# Refining a helical minibinder against a cyclase/dehydrase

The surface that the binder covered was a largely hydrophobic patch of strands, helices and loops, edged with polar and charged side chains. It belonged to a cyclase/dehydrase from Alphaproteobacteria. The 63-residue minibinder laid its first helix across the patch, with its second helix contributing along one side.

Target sequence: MFRYAVHRPLPFAVEDVFDLVADVERYPEFVPGWISARVVARSENAYGTDQTVRMRFLRQNFRTLTTLMPYEAIDVTASQPPFRRLTILWRFRRQENGSFVSLEFLCEMRSRTLQALLNRFGPEDVEAMISAFEHRAREILPRRA

Starting binder: SPLPGETEEEYEDRIRAPKGMEKLIPLFLLAAYLEQNAEGGEDRKKLEARVVKEFESFVKELQ

Modelled complex:
């Protein structure tokens, strides 16, 4: 099992960062390898997303479920192959000069061999997920500080 | 180069971020490829070894 929780203060409003993370259909604009992302089912506080991702000769579709607590939390889950269990739990808190963003990443692979490979990763690889969204935020959002 | 108002630490963190995503994503893609193409037993183990080698090659290119 691969699990890390990471945190970062960001100089952007909670609402803006939350909306950036929740807007999965925009991920192809800034997430490396994302070709497309499409919301396929929607309820009040949840939606499914079909995503096509490509790098080199590999092209794969992934389906995830996203659950929202507006401006507080975003939970992304998947349990289809290659995952036995994937959870990505975002948490947002208001701070004086912006927001405090927390991310808990848990990944259980169906392959024990690939799980062992993933287990060599560290918290810096999870922090990079926040950094990808921070990079986008700096391009399109107003700063608070 | 740094964006307006960005500290050097923030800039370094920003340019590092794509590399981190560039490691997790290909691992997930290779894992998905494995589960789509693997049969059980010895054939699965051989494909797993190939997938590990492909991932290591990809990471090497990032550095």
């Amino acid at each position: 099992m691969f699990r890390y929780a990471v945190h970062r203060p960001l100089p952007f409003a909670v609402e803006d960062v939350f909306d950036l993370v929740a807007d999965v259909e925009r991920y192809p604009e800034f997430v490396p390898g994302w070709i497309s992302a499409r919301v396929v089912a929607r309820s009040e506080n949840a939606y499914g997303t079909d995503q096509t991702v490509r790098m080199r000769f590999l092209r794969q579709n992934f389906r995830t479920l996203t659950t929202l607590m507006p401006y507080e939390a975003i939970d992304v889950t998947a349990s289809q192959p290659p995952f036995r269990r994937l959870t990505i739990l975002w948490r947002f808190r208001r701070q004086e000069n912006g927001s405090f963003v927390s991310l808990e990443f848990l990944c259980e692979m169906r392959s024990r061999t690939l799980q062992a490979l993933l287990n060599r990763f560290g918290p810096e690889d999870v922090e990079a997920m926040i950094s990808a969204f921070e990079h986008r935020a700096r391009e399109i959002l107003p700063r608070r500080a | 180069s740094p964006l307006p108002g960005e500290t050097e630490e923030e800039y370094e963190d920003r340019i590092r971020a794509p590399k981190g995503m560039e490691k997790l994503i290909p691992l997930f893609l290779l894992a998905a490829y494995l589960e789509q193409n693997a049969e059980g037993g010895e054939d699965r183990k051989k494909l797993e070894a190939r997938v590990v080698k492909e991932f290591e090659s990809f990471v090497k290119e990032l550095q």

All structures and binding outcomes here were predicted by computation, and none was measured in an assay. Each candidate carried substitutions in the binder and was compared with the parent, the best design up to that point.

## Leucine 3 to methionine, glutamate 48 to aspartate

This candidate ranked worse than the starting design. Binder Glu48 had hydrogen-bonded to target Ser111 and Thr113, whereas the shorter aspartate reached only Thr113. Binder Met3 made no lasting contact where leucine had grazed target Arg138. Lost reach at position 48 may explain the result.

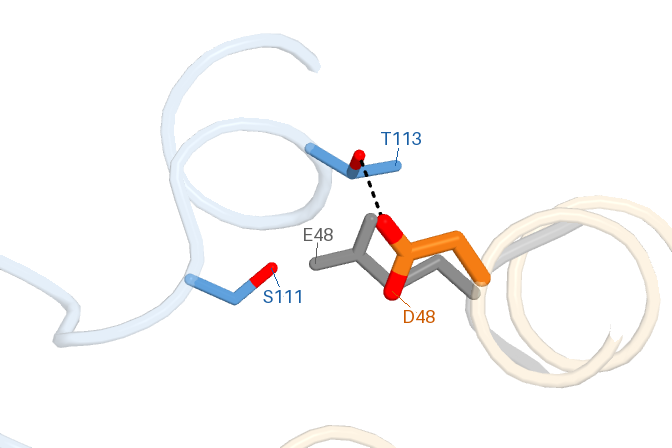
Glutamate 48 to aspartate beside target Ser111 and Thr113, with the old side chain gray, the new one orange and target residues blue. Throughout, dashed lines are the polar contacts of just the one model drawn; only those that persist from model to model count as bonds in the text.

## Phenylalanine 55 to tryptophan, glutamate 56 to tyrosine

The predicted effect was positive, and this candidate became the parent. Binder Trp55 kept phenylalanine's contacts with target Leu117 and Phe121, using a larger ring. Binder Tyr56 also settled against Leu117, where glutamate had found no steady partner. Together they probably covered this greasy helix face more fully.

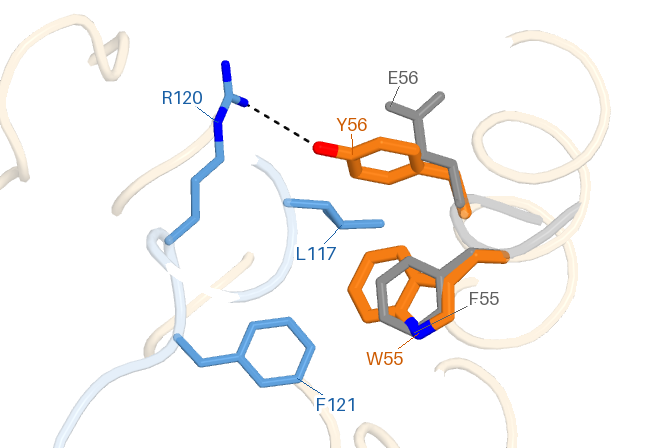
Phenylalanine 55 to tryptophan and glutamate 56 to tyrosine, with target Leu117, Arg120 and Phe121.

## Proline 18 to alanine, proline 26 to phenylalanine

The pair ranked better and was carried forward into a new parent. Binder Pro26 had touched target Met55, and phenylalanine extended that contact to Arg56 and Leu58. Binder position 18 stayed marginal to the interface. Wider packing may have helped, as may removing prolines, which cannot donate a helical backbone hydrogen bond.

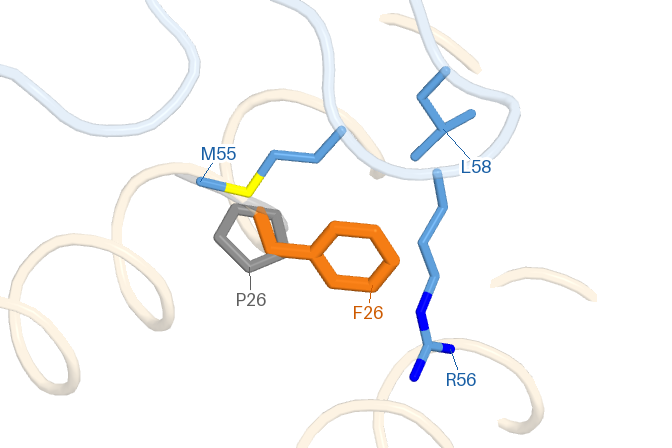
Proline 26 to phenylalanine, with target Met55, Arg56 and Leu58.

## Phenylalanine 28 to asparagine, leucine 30 to histidine

This candidate ranked far worse, with no reliable bound arrangement predicted. Binder Phe28 had nestled among target Phe62, Phe83, Phe105, Cys107 and Met109, while binder Leu30 lay against target Leu58. Both replacements were more polar, and a small amide probably suited that hydrophobic pocket especially poorly.

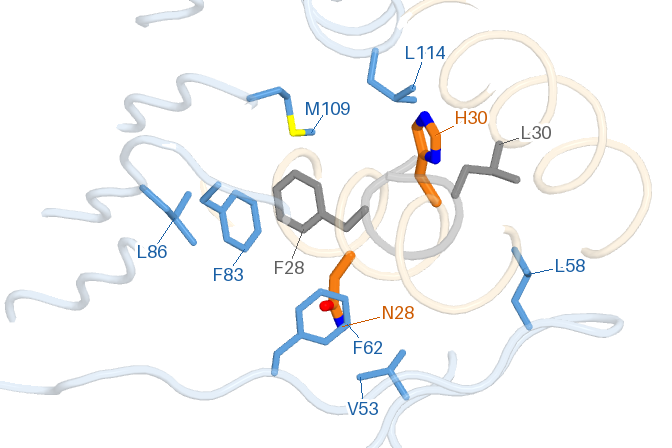
Phenylalanine 28 to asparagine and leucine 30 to histidine, overlaid on the parent's pose near target Leu58, Phe62, Phe83 and Met109.

## Glutamate 22 to methionine, lysine 23 to arginine

The ranking hardly moved, so the parent stayed. Binder Met22 touched target Pro32 and Met55, just as glutamate had. Binder Arg23 kept lysine's salt bridge to target Asp125 and added one to Glu124, but target Phe121 lost contact with binder positions 23, 24 and 27. Gains and losses may have cancelled.

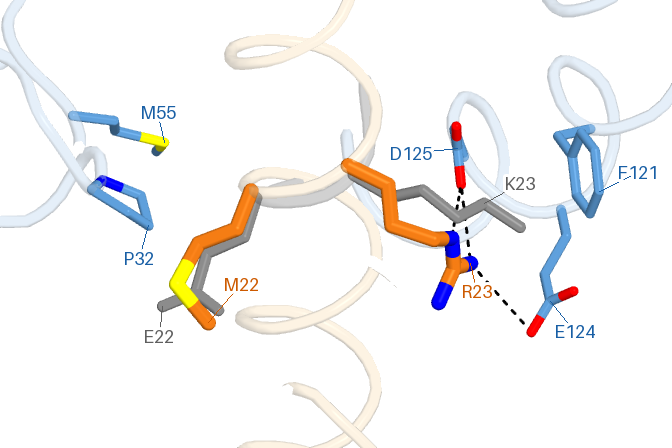
Glutamate 22 to methionine and lysine 23 to arginine, with target Pro32, Met55, Phe121, Glu124 and Asp125.

## Aspartate 13 to serine, lysine 23 to arginine

The predicted effect was neutral. Binder position 13 only brushed target His135 with either side chain. This time binder Arg23 reproduced both of lysine's roles, resting on target Phe121 and pairing with Asp125, as might be expected of another long, positive residue.

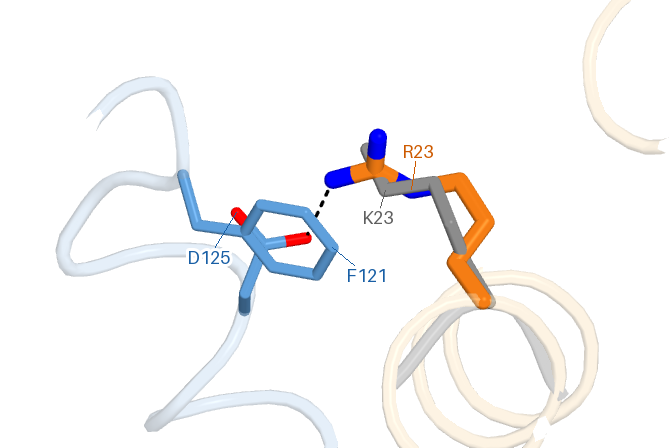
Lysine 23 to arginine, with target Phe121 and Asp125.

## Aspartate 13 to serine, isoleucine 25 to threonine

This candidate ranked level with the parent. Binder Ser13 now hydrogen-bonded to target His135. Binder Thr25, branched like isoleucine but smaller and more polar, held on to target Trp34 and Met55 while losing Pro32. That partial coverage apparently sufficed.

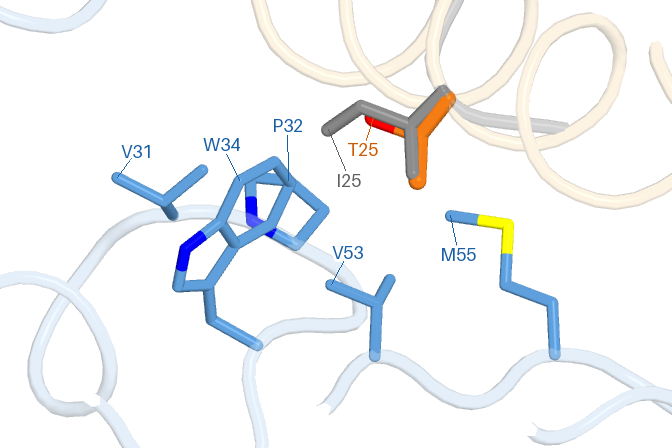
Isoleucine 25 to threonine, with target Pro32, Trp34 and Met55.

## Lysine 23 to arginine, isoleucine 25 to threonine

Combining these substitutions left the ranking essentially unchanged. Binder Arg23 preserved the contacts with target Phe121 and Asp125, and binder Thr25 again gave up target Pro32. New salt bridges, from binder Glu10 to target Arg138 and binder Asp13 to target Arg8, brought no net predicted benefit.

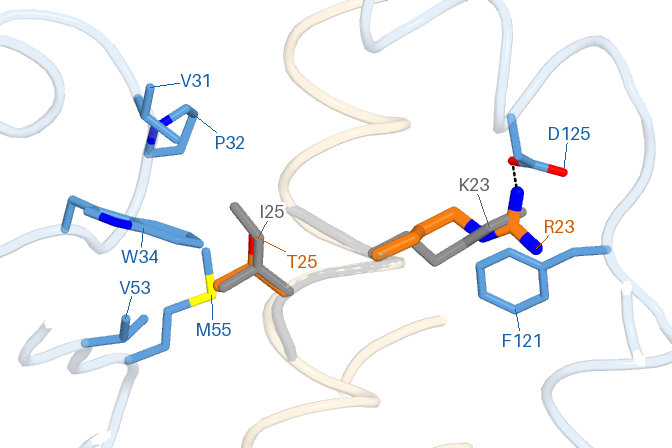
Lysine 23 to arginine and isoleucine 25 to threonine, with target Pro32, Trp34, Met55, Phe121 and Asp125.

## Leucine 27 to serine, phenylalanine 58 to leucine

The candidate ranked about the same. Binder Leu27 had pressed against target Leu114, Leu117, Leu118 and Phe121, a surface that serine only skimmed. Binder Leu58 retained target Arg56 but lost the contact phenylalanine had made with Met55. The contacts did not explain why so much packing was dispensable.

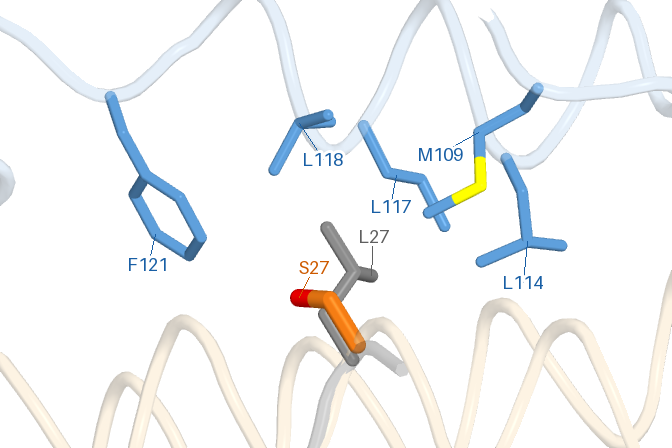
Leucine 27 to serine, with target Leu114, Leu117, Leu118 and Phe121.

## Glutamate 22 to leucine, isoleucine 25 to phenylalanine

No clear change in rank followed. Binder Leu22 took over glutamate's contacts with target Pro32 and Met55. Binder Phe25 stayed on target Trp34 but exchanged Pro32 and Met55 for Val31. This loop region seemed to accommodate varied side chains without rewarding extra hydrophobic bulk.

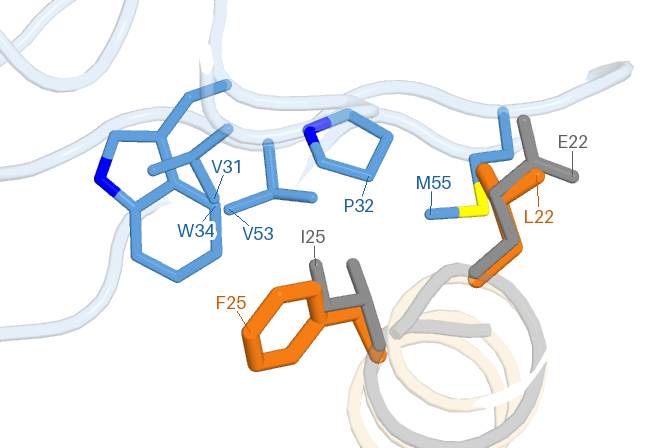
Glutamate 22 to leucine and isoleucine 25 to phenylalanine, with target Val31, Pro32, Trp34 and Met55.

## Methionine 21 to tyrosine, alanine 32 to tryptophan

Here the predicted effect was negative. Binder Tyr21 kept methionine's contacts with target Pro32, Ala128 and Met129 but traded Ala132 for Val31. Binder Trp32 added target Phe83 to alanine's partners, Gln60, Phe62 and Pro82. Meanwhile, binder Glu22 and Ile25 lost target Pro32, suggesting that the added bulk disturbed the helix's fit.

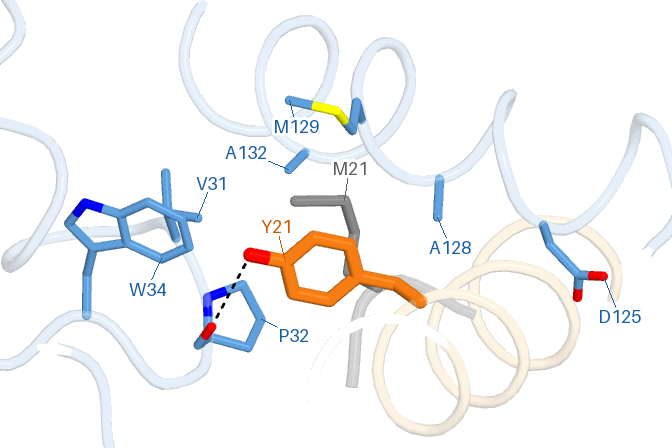
Methionine 21 to tyrosine, with target Val31, Pro32, Ala128, Met129 and Ala132.

## Leucine 30 to tyrosine, leucine 34 to tyrosine

These tyrosines ranked worse than the parent's leucines. Binder Tyr30 still touched target Leu58, and binder Tyr34 turned glancing contacts with target Ser111 and Leu114 into firmer packing. However, binder Glu54 lost target Phe57 and binder Phe58 lost target Met55, so the rings may have nudged the second helix.

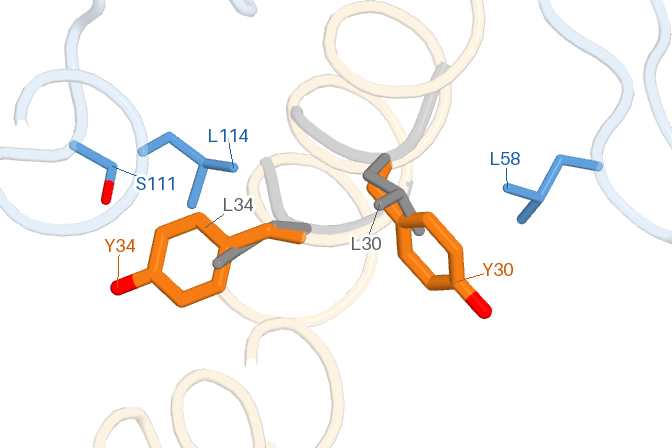
Leucine 30 to tyrosine and leucine 34 to tyrosine, with target Leu58, Ser111 and Leu114.

## Lysine 46 to glutamate, valine 51 to leucine

The predicted effect was negligible. Binder position 46 had no steady target partner with either charge, and binder Leu51 lost valine's faint contact with target Leu114. Both positions were peripheral, which probably explained the tolerance.

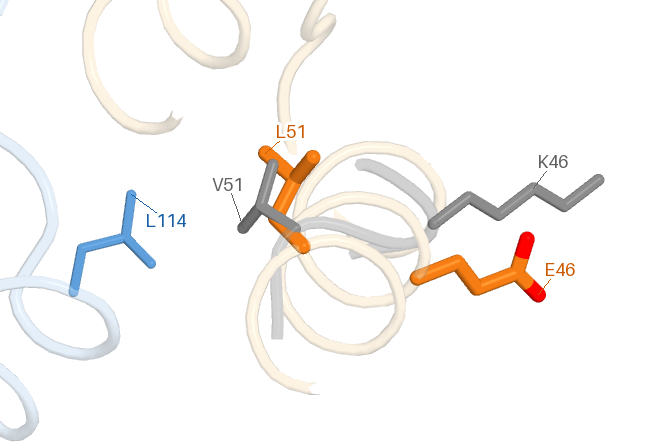
Lysine 46 to glutamate and valine 51 to leucine, with target Leu114 shown.

## Phenylalanine 28 to lysine, arginine 44 to lysine

The predicted effect was strongly negative, and the binder could not be placed with confidence. Binder Arg44 had only grazed target Arg110 and Ser111, and its replacement kept the charge. The likelier cause was binder Lys28, which offered a charge to the hydrophobic pocket that phenylalanine had filled.

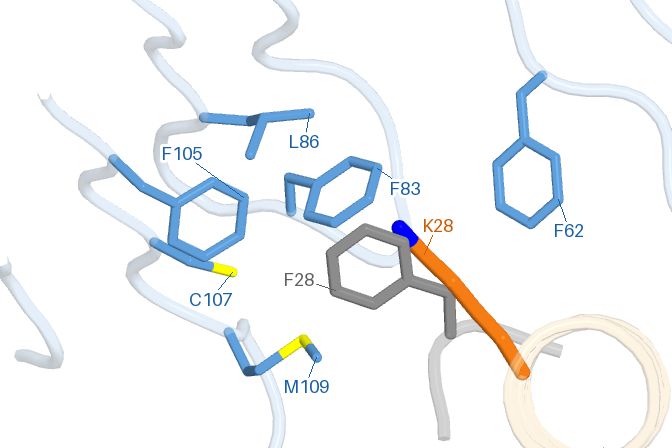
Phenylalanine 28 to lysine, overlaid on the parent's pose among target Phe62, Phe83, Phe105, Cys107 and Met109.

## Methionine 21 to tyrosine, glutamate 48 to alanine

This combination ranked worse. Binder Tyr21 gained target Val31, this time losing Ala128. Binder Ala48 still touched target Thr113 but could not replace glutamate's hydrogen bond. Either a rigid ring in place of flexible methionine or the missing bond could have been responsible.

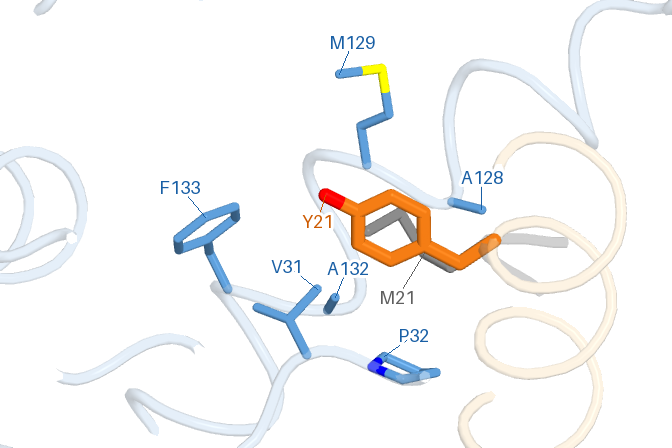
Methionine 21 to tyrosine, with target Val31, Pro32, Ala128, Met129 and Ala132.

## Arginine 14 to methionine, leucine 27 to methionine

The double methionine candidate ranked worse. Binder Met14 lay against target His135 as arginine had, but without the charge. Binder Met27 kept target Leu114, Leu117 and Phe121 while losing Leu118. Since serine had been tolerated at position 27, lost packing alone was an unconvincing explanation, and the cause remained unclear.

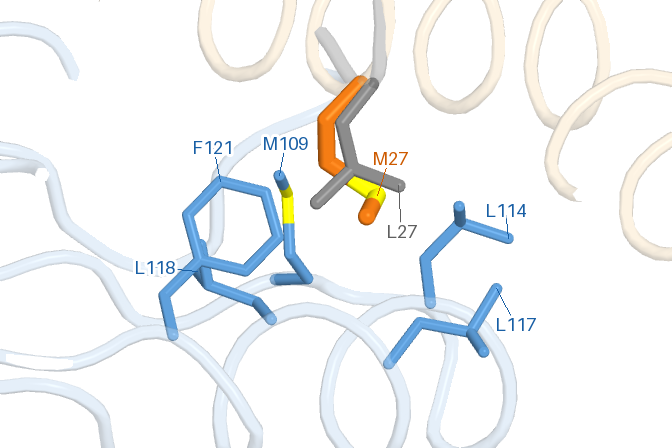
Leucine 27 to methionine, with target Leu114, Leu117, Leu118 and Phe121.

## Leucine 29 to phenylalanine, glutamate 35 to lysine

The candidate ranked far worse. Binder Leu29 had fitted against target Val53, Arg54, Met55, Leu58, Gln60 and Phe62, and the larger ring lost Leu58 and Phe62. Binder Lys35 lost glutamate's contact with target Pro82 and its hydrogen bond to the Ser111 backbone. Poor shape, reversed charge or both may have caused the drop.

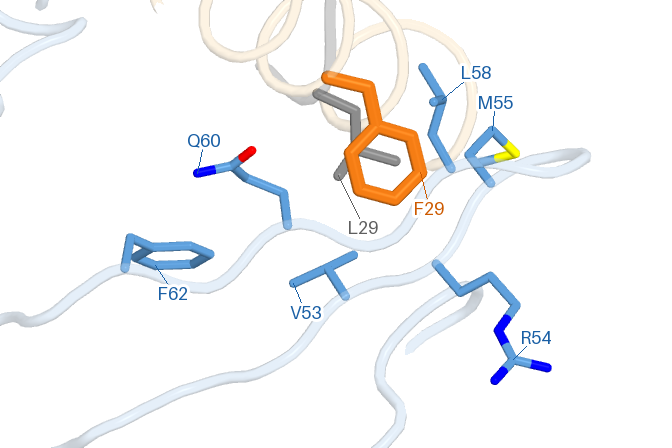
Leucine 29 to phenylalanine, with target Val53, Arg54, Met55, Leu58, Gln60 and Phe62.

## Phenylalanine 26 to methionine, glutamine 36 to lysine

This pair ranked on a par with the parent. Binder Met26 matched phenylalanine's contacts with target Met55, Arg56 and Leu58, suggesting that an aromatic ring was optional there. Binder Lys36 gave up glutamine's hydrogen bond to target Gln60 at no evident cost.

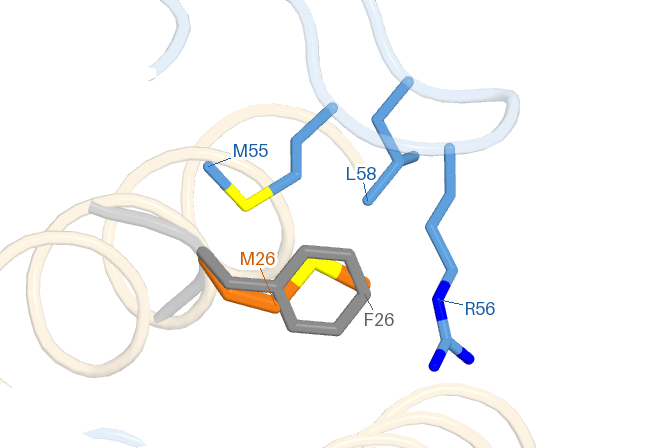
Phenylalanine 26 to methionine, with target Met55, Arg56 and Leu58.

## Lysine 23 to tryptophan, serine 57 to aspartate

The predicted effect was negative. Binder Trp23 still rested on target Phe121 but could not form the salt bridge to Asp125. Binder Asp57 lost serine's slight contact with target Arg56. Because candidates with arginine at position 23 had held their rank, the missing positive charge was a plausible cause.

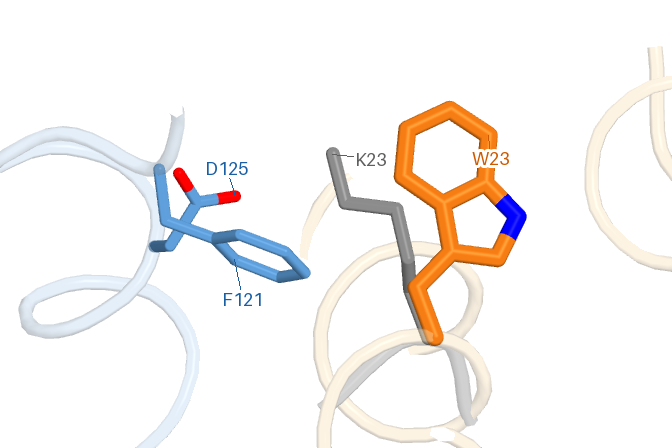
Lysine 23 to tryptophan, with target Phe121 and Asp125.

## The final design

The best design carried proline 18 to alanine, proline 26 to phenylalanine, phenylalanine 55 to tryptophan and glutamate 56 to tyrosine. It ranked better than the start, and its interface was predicted with confidence.

Final binder: SPLPGETEEEYEDRIRAAKGMEKLIFLFLLAAYLEQNAEGGEDRKKLEARVVKEWYSFVKELQ

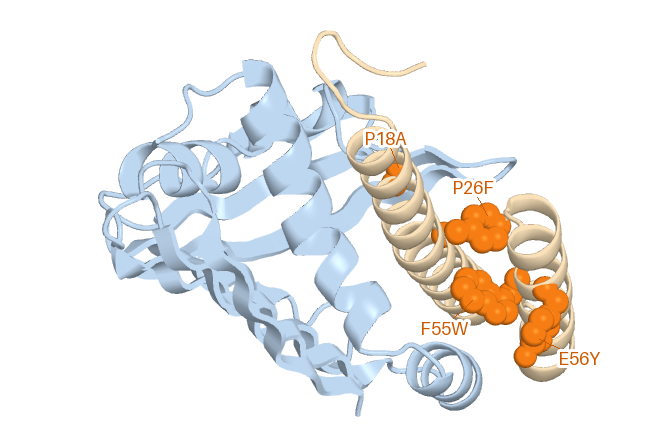
The final complex, with the target pale blue, the binder pale orange and side chains that differ from the start as orange spheres.

## What this target wanted from a binder

The predictions favored a hydrophobic center on the first helix: binder Phe28 in the pocket around target Phe83 and Phe105, and binder Leu29 against the strands nearby. They also favored phenylalanine or methionine at binder position 26, and aromatic side chains at 55 and 56 over target Leu117.

At the edges, they favored binder lysine or arginine at 23 facing target Asp125, and glutamates at 35 and 48 near target Ser111 and Thr113. Binder positions 13, 22 and 25 tolerated variety.

The predictions argued most strongly against polar or charged residues at binder position 28, and against phenylalanine at 29 combined with lysine at 35. Candidates with large rings at 21, 30, 32 or 34 also ranked worse, even where contacts were gained. Because substitutions came in pairs, each single-position preference remained an inference.